Researcher: The target is a bacterial L-rhamnose mutarotase, with this sequence: MIRRAFTMRLKDGAFDEYKDHHDTIAVKWPALVEEIEKCGIASISTFRSGNTLFLYSEIQDEGAWMRLWNSEVHRKWAELMEPLMFLTVDGIVDAGELTEIFHLETKAAG

The starting minibinder is: SIIKKYIKKMKKILKKEGEKILKRYEKIPVSEISLFVQMDVERLKNGLEKLKDPNLTDEEKLETLRFIAKDISKLRKSLQ

This is the structural model for those sequences.
Amino acid sequence: MIRRAFTMRLKDGAFDEYKDHHDTIAVKWPALVEEIEKCGIASISTFRSGNTLFLYSEIQDEGAWMRLWNSEVHRKWAELMEPLMFLTVDGIVDAGELTEIFHLETKAAG
Amino acid sequence: SIIKKYIKKMKKILKKEGEKILKRYEKIPVSEISLFVQMDVERLKNGLEKLKDPNLTDEEKLETLRFIAKDISKLRKSLQ
Repeated sequence: MIRRAFTMRLKDGAFDEYKDHHDTIAVKWPALVEEIEKCGIASISTFRSGNTLFLYSEIQDEGAWMRLWNSEVHRKWAELMEPLMFLTVDGIVDAGELTEIFHLETKAAG
Repeated sequence: SIIKKYIKKMKKILKKEGEKILKRYEKIPVSEISLFVQMDVERLKNGLEKLKDPNLTDEEKLETLRFIAKDISKLRKSLQ
């Protein structure tokens, strides 16, 4: 498995709606969940500190996220999310890829 | 029809603008653009290629043109 992580920022007050969309994703967006699996994204976990989100994922190959982002269902999902996202002064969603600087596996993970 | 004339007009305009912005990004080393900008470049390339499919419905063509316009807008902003 390859590890990939991203950071994103939400608008003030957008977290509850953002979370609700994700909590109901399997019921309201089953085609998106299917596409995530088809693209080889094995797991997604999103962590929060204030309005800053940190997404961690485990993927089967380097192209998994690009395949998802280019899918029609994800483009529609992104349009739903965009009003909730903080934009830079240039009008772009304030998001970025994180660089992994350390990884440790021990026998405790099993 | 009015819809088919609109599609033909927008296809010509957006193909020209899309190719122009892609040529600008072609000159930028990949190491100097973020993954999300790379995503926008790939989505624009895929959208322009999808427009070549003769089997698209008018609805599918309109949706593809809308996404192309959005991708061009994002890529222009990223150059500023």

Modeller: Every structure and binding effect we discuss is predicted by computation, not measured.

Researcher: What comes of swapping the binder's glutamate 42 to tryptophan in helix 2 and aspartate 71 to lysine in helix 3?

Modeller: The pair is predicted to be very harmful, so the start remains our working design. Glu42 lay against the target's Met66, and Asp71 formed a salt bridge with its Arg75. The variant cannot be placed reliably. Added bulk at 42 or charge repulsion at 71 could be responsible.

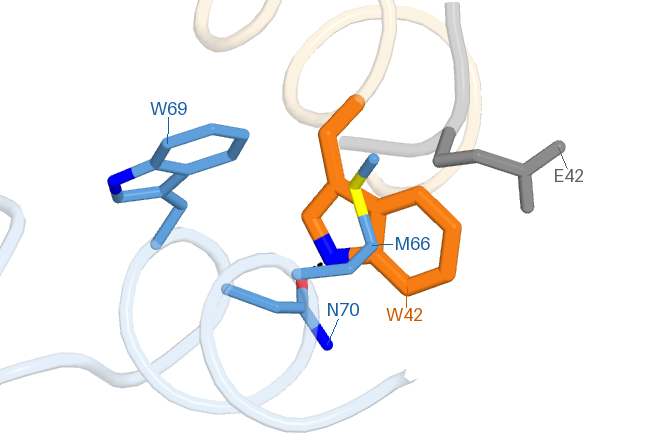
Binder glutamate 42 to tryptophan, with the old side chain gray, the new one orange, and target Met66, Trp69 and Asn70 blue. These views use one predicted model apiece and draw its polar contacts as dashes; only those that persist from model to model count as bonds in the text.

Researcher: And leucine 35 to isoleucine in helix 2, with arginine 66 to tryptophan in helix 3?

Modeller: Predicted harmless, but with no gain, so neither is kept. Ile35 retains leucine's contacts with target Trp69 and Glu97 but loses Phe6. Trp66 gives up a salt bridge to target Glu79 and finds no lasting partner. The contacts don't explain why these losses are tolerated.

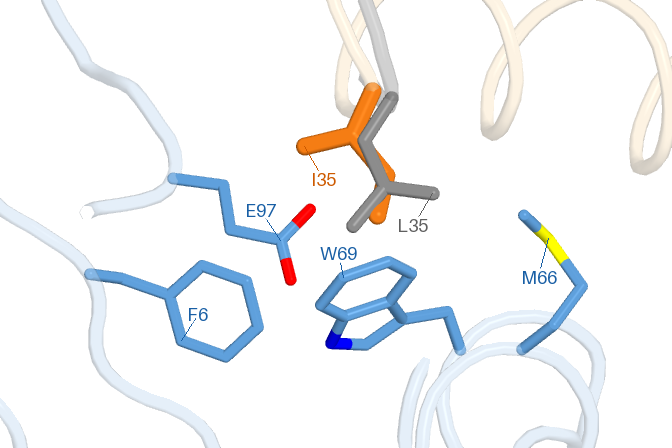
Binder leucine 35 to isoleucine, with target Phe6, Met66, Trp69 and Glu97.

Researcher: What about glutamate 42 to serine alone?

Modeller: That swap is predicted to be helpful and enters the working design. Serine still touches the target's Met66 and adds a hydrogen bond to its Asn70. A short side chain with a hydroxyl seems to suit this spot better than a long, charged one.

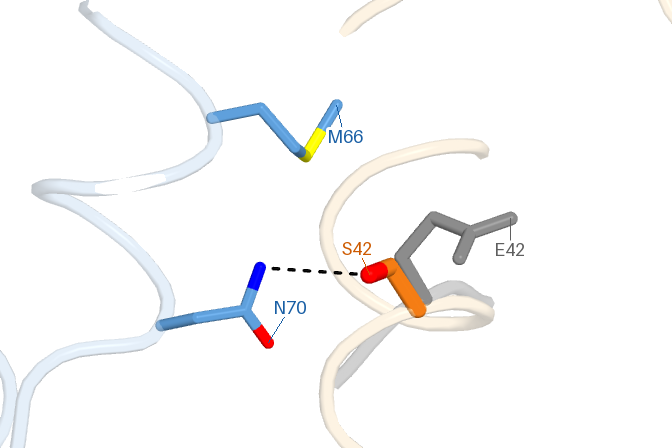
Binder glutamate 42 to serine, with target Met66 and Asn70.

Researcher: Arginine 43 to alanine in helix 2, plus lysine 77 to arginine in helix 3?

Modeller: Together they are predicted to be harmful, and are dropped. Arg43 rested against target Trp69, Asn70 and Arg75, while alanine only grazes the latter two. Position 77 trades packing against target Ile92 for a hydrogen bond to the Asp90 backbone. Binder Asn46 also loses its hydrogen bond to target Asn70. Either swap could carry the cost.

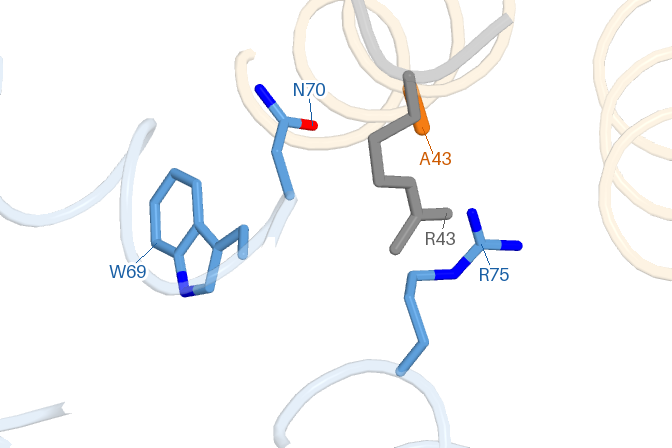
Binder arginine 43 to alanine, with target Trp69, Asn70 and Arg75.

Researcher: How do phenylalanine 67 to glutamate and lysine 77 to valine fare, both in helix 3?

Modeller: They are predicted to be severely harmful, and we keep neither. Phe67 leaned on the target's Arg75 and Lys77 on its Ile92, but now no dependable arrangement emerges. Glutamate could in principle pair with arginine, though it may be a poor substitute for a ring's broad packing surface.

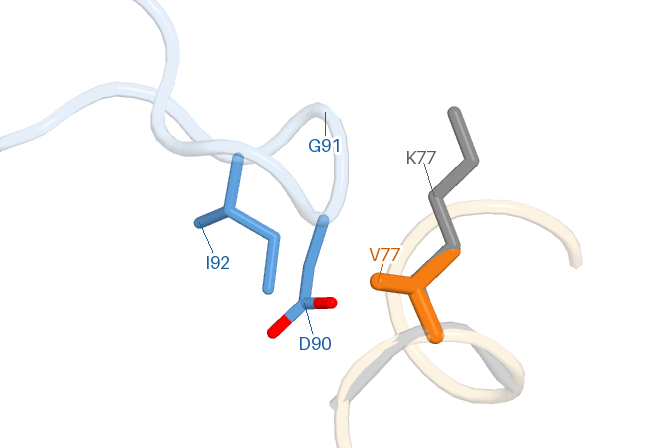
Binder lysine 77 to valine, overlaid on the earlier design's pose, with target Asp90, Gly91 and Ile92.

Researcher: In helix 2, serine 42 to glutamine with asparagine 46 to tyrosine?

Modeller: The prediction is strongly harmful, so the working design stands. Both original residues hydrogen-bonded to the target's Asn70. Larger replacements may crowd that site, although the variant's position is too uncertain to show it.

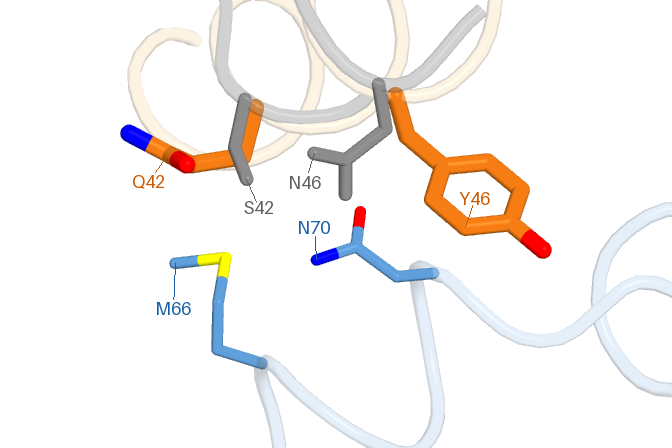
Binder serine 42 to glutamine and asparagine 46 to tyrosine, with target Met66 and Asn70.

Researcher: In helix 3, arginine 66 to asparagine with lysine 70 to glutamate?

Modeller: This variant is predicted to be very harmful and is discarded. Arg66 formed a salt bridge with target Glu79, and Lys70 with both Glu79 and Glu82. No trustworthy complex is modelled afterwards. Removing positive charges and facing this acidic patch with another acid plausibly turns attraction into repulsion.

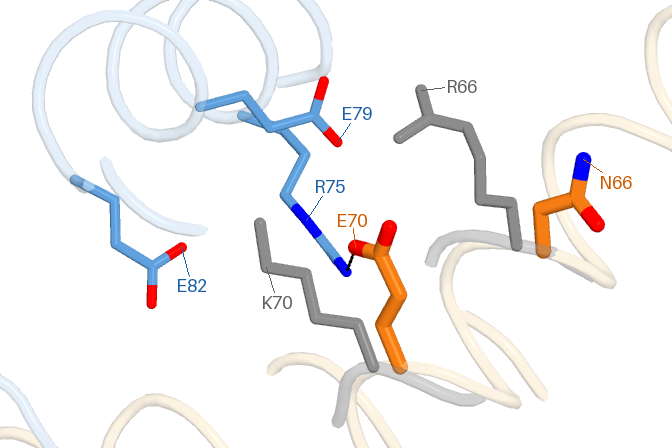
Binder arginine 66 to asparagine and lysine 70 to glutamate, with target Arg75, Glu79 and Glu82.

Researcher: What does methionine 39 to proline do?

Modeller: It is predicted to be highly harmful, so methionine stays. Met39, in helix 2, sat against the target's Trp69, and the variant has no convincing fit. Proline lacks the backbone hydrogen that helical bonding needs, so it probably distorts the helix as well as removing that packing.

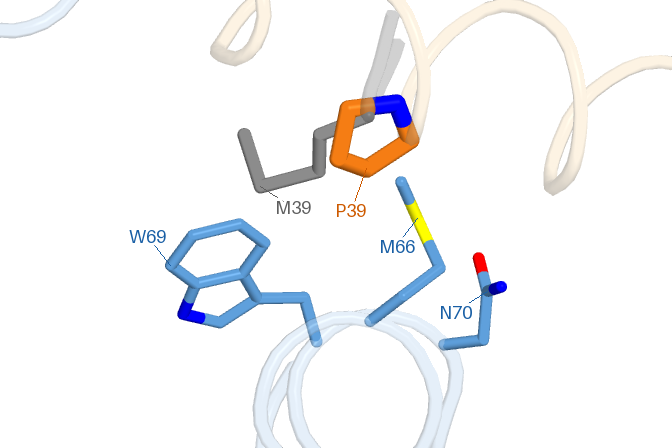
Binder methionine 39 to proline, with target Met66, Trp69 and Asn70.

Researcher: And phenylalanine 67 to asparagine by itself?

Modeller: Harmful, by the prediction, and not adopted. Asn67 still meets target Arg75 and adds a hydrogen bond to Glu72, while helix 2 gains hydrogen bonds to target Trp69. However, binder Leu35 leaves that tryptophan, and binder Lys70 and Lys74 lose their salt bridges to target Glu82. The ring may hold the binder in a position that serves those other contacts.

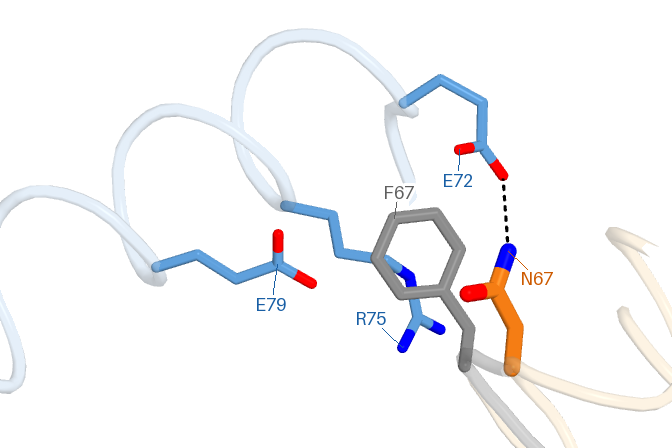
Binder phenylalanine 67 to asparagine, with target Glu72, Arg75 and Glu79.

Researcher: How about methionine 39 to tyrosine?

Modeller: That is predicted to be harmful, leaving the working design unchanged. Tyrosine keeps the contact with target Trp69 and also reaches Trp65 and Met66. Binder Asp40 gains a hydrogen bond to Trp69, but binder Leu35 loses its contact there. The larger residue may disturb neighbouring packing even while touching more of the target.

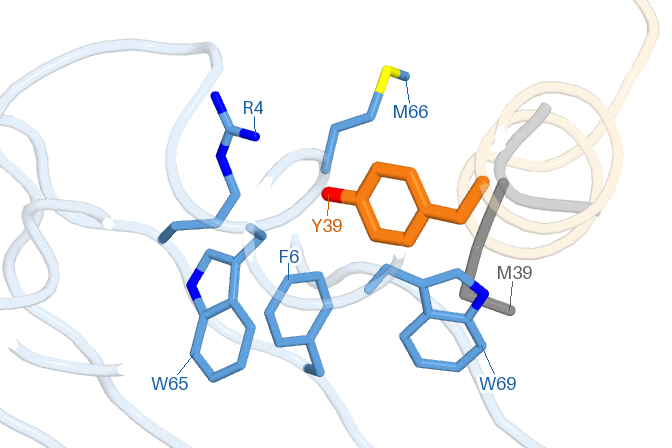
Binder methionine 39 to tyrosine, with target residues including Trp65, Met66 and Trp69.

Researcher: Leucine 35 to histidine, together with serine 78 to valine in helix 3?

Modeller: The combination is predicted to be harmful and is set aside. Leu35 nestled against target Phe6, Trp69 and Glu97, whereas histidine merely brushes Phe6 and Glu97. Position 78 loses its faint touch on target Ile92, and binder Lys77 leaves that residue too. Polar histidine may suit the aromatic patch poorly, but its effect isn't isolated.

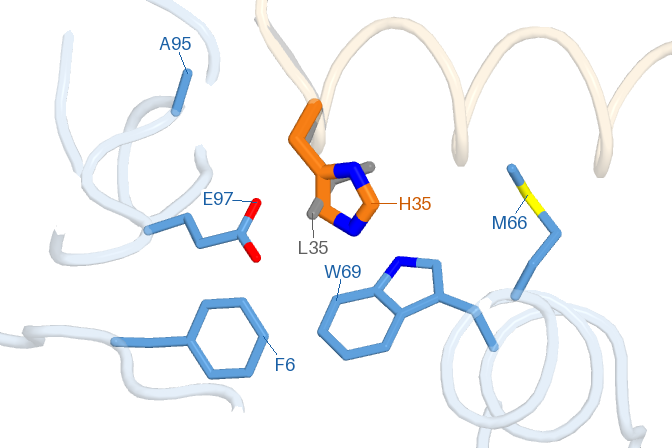
Binder leucine 35 to histidine, with target residues including Phe6, Trp69 and Glu97.

Researcher: Phenylalanine 36 to methionine and aspartate 40 to tyrosine, both in helix 2?

Modeller: These are predicted to be helpful, and both join the working design. Phe36 contacted target Phe6, Trp69, Ala95 and Gly96, while Met36 lies against Ile92 and Ala95. Asp40 had no consistent partner, but Tyr40 also meets Ile92. Binder Arg43 sheds some packing yet hydrogen-bonds to the target backbone at Trp69, as binder Lys74 does at Gly91. Covering hydrophobic Ile92 from helix 2 may explain the pair's gain, even though binder Lys77 leaves it.

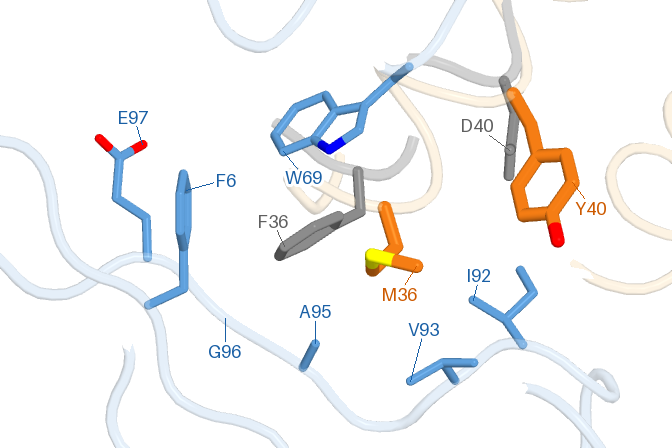
Binder phenylalanine 36 to methionine and aspartate 40 to tyrosine, with target residues including Phe6, Trp69, Ile92 and Ala95.

Researcher: What of serine 42 to leucine with lysine 77 to histidine?

Modeller: The predicted effect is harmful, so neither carries forward. His77 touches target Asp90, as lysine now does. Leu42 rests on target Met66 and Asn70, but the hydrogen bonds to Asn70 from binder positions 42 and 46 disappear. Their loss is the likelier cause, since leucine's side chain cannot replace a hydroxyl's bonding.

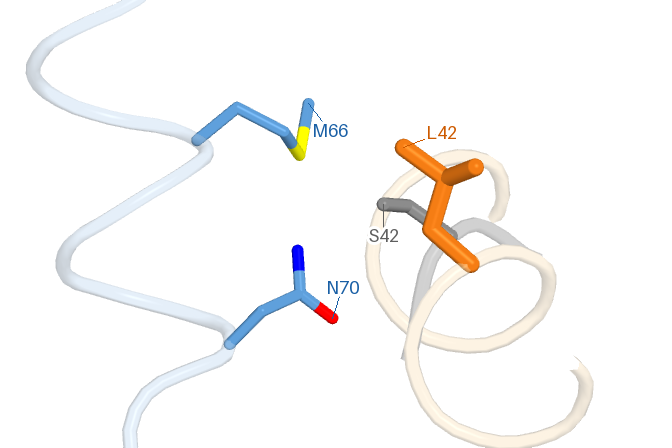
Binder serine 42 to leucine, with target Met66 and Asn70.

Researcher: Asparagine 46 to alanine, with alanine 69 to glycine in the binder's helix 3?

Modeller: We leave that variant behind, as it is predicted to be harmful. Ala46 still touches target Asn70 but loses asparagine's hydrogen bond. Binder position 69 has no regular target contact before or after, though flexible glycine could weaken the helix. Both swaps may contribute.

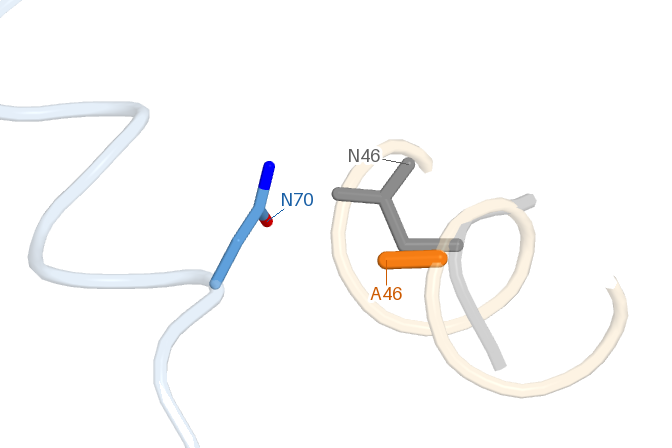
Binder asparagine 46 to alanine, with target Asn70.

Researcher: Lysine 70 to methionine and lysine 74 to methionine, along helix 3?

Modeller: They are predicted to be harmful, and the lysines stay. Met70 lies against target Glu79 and Met74 against Ile92, but the lysines' salt bridges to target Glu79 and Glu82 vanish, along with the hydrogen bond to the Gly91 backbone. Similar length apparently doesn't make up for missing charge.

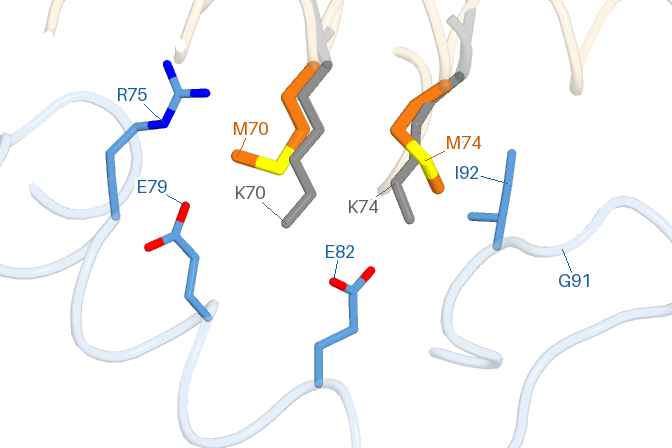
Binder lysines 70 and 74 to methionine, with target residues including Glu79, Glu82, Gly91 and Ile92.

Researcher: In the same helix, glutamate 63 to aspartate with phenylalanine 67 to isoleucine?

Modeller: That pair is predicted to be severely harmful and isn't kept. Glu63 sat near the like-charged target Glu72, while Phe67 met target Arg75 through packing and a backbone hydrogen bond. The variant's placement is too doubtful to give new contacts. Losing the ring is a reasonable suspect, given the asparagine result, but aspartate may matter too.

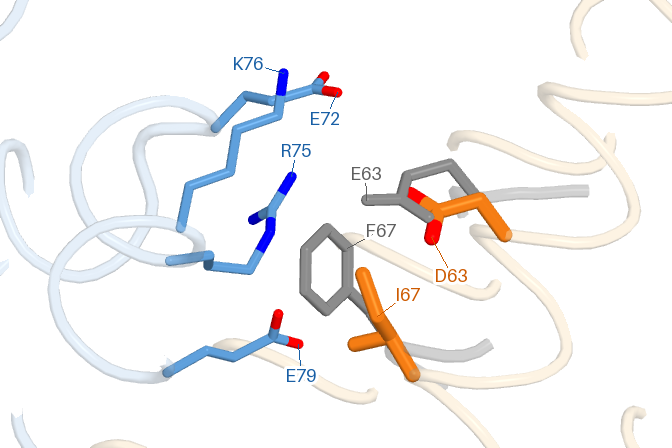
Binder glutamate 63 to aspartate and phenylalanine 67 to isoleucine, with target Glu72, Arg75, Lys76 and Glu79.

Researcher: What happens with leucine 35 to isoleucine and arginine 43 to alanine together?

Modeller: The prediction is helpful, and the working design takes both. Ile35 keeps target Trp69 and exchanges Phe6 and Glu97 for Gly96. Ala43 makes a backbone hydrogen bond to target Asn70 in place of arginine's bond to Trp69, and binder Met39 regains target Met66. Removing a positive charge beside target Arg75 may ease repulsion. Neither swap was part of an improvement earlier, so the partner swap or the changed surroundings probably matter.

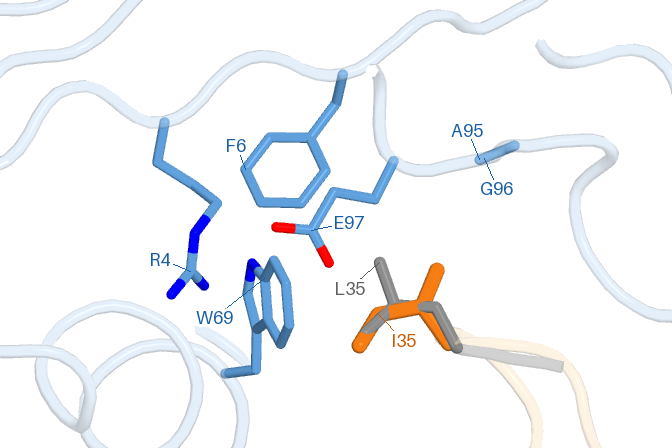
Binder leucine 35 to isoleucine, with target residues including Phe6, Trp69, Gly96 and Glu97.

Researcher: Glutamate 32 to lysine, in a binder loop, with serine 78 to valine?

Modeller: This variant is predicted to be helpful and becomes the working design. Ser78 touched target Asp90, and valine reaches Ile92 as well. Neither residue at 32 engages the target steadily. Extra hydrophobic packing is a plausible reason, but Val78 made no lasting contact in the earlier design with His35, and a longer-range charge effect from Lys32 can't be excluded.

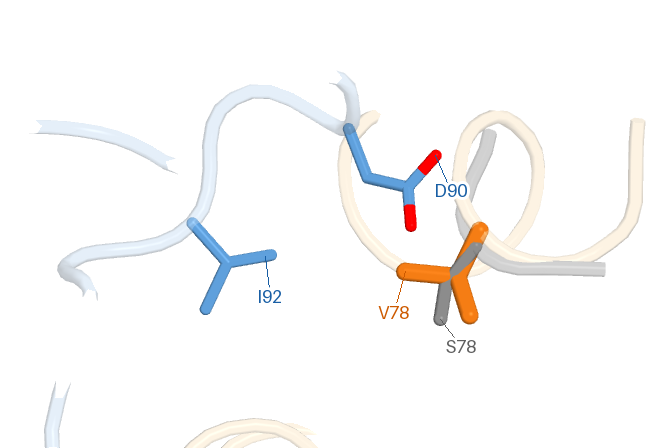
Binder serine 78 to valine, with target Asp90 and Ile92.

Researcher: And methionine 39 to phenylalanine?

Modeller: It is predicted to be harmless, with no clear advantage, so methionine remains. The ring keeps target Met66 and Trp69 and adds Asn70 and Arg75, while binder Asn46 recovers a hydrogen bond to Asn70. Why these additions bring no benefit isn't evident from the contacts.

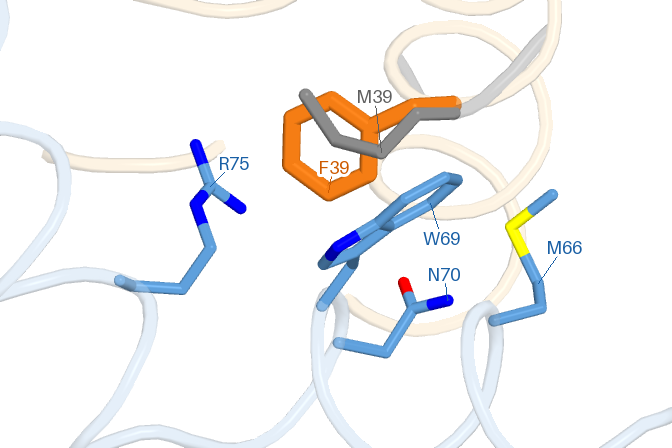
Binder methionine 39 to phenylalanine, with target Met66, Trp69, Asn70 and Arg75.

Researcher: Which design comes out best overall?

Modeller: The one carrying Lys32, Ile35, Met36, Tyr40, Ser42, Ala43 and Val78. It is predicted to be far better than the start, and its interface is modelled with confidence. Its sequence is: SIIKKYIKKMKKILKKEGEKILKRYEKIPVSKISIMVQMYVSALKNGLEKLKDPNLTDEEKLETLRFIAKDISKLRKVLQ

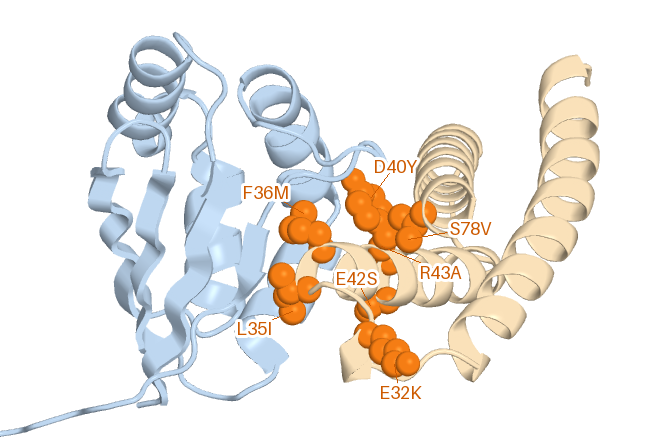
The final complex, with the target pale blue, the binder pale orange, and side chains that differ from the start as orange spheres.

Researcher: So what does this target want from a binder?

Modeller: On helix 2, the predictions favor hydrophobic side chains: Ile35 and Met39 against target Trp69, and Met36 and Tyr40 against target Ile92, which Val78 reaches from helix 3. Phenylalanine is tolerated at 39. Beside target Asn70 they favor small residues, especially hydrogen-bonding Ser42, with Ala43 useful in some combinations.

On helix 3 they favor complementary charges: Arg66, Lys70 and Lys74 facing target Glu79 and Glu82, and Asp71 facing target Arg75, with the binder's aromatic Phe67 resting on that same arginine.

They disfavor proline or tyrosine at 39 and replacing Phe67. With less certainty, because the swaps came in pairs, they also disfavor bulky residues at 42 and 46, histidine at 35, alanine at 46 with glycine at 69, and neutralizing or reversing the charges at 70, 71 and 74.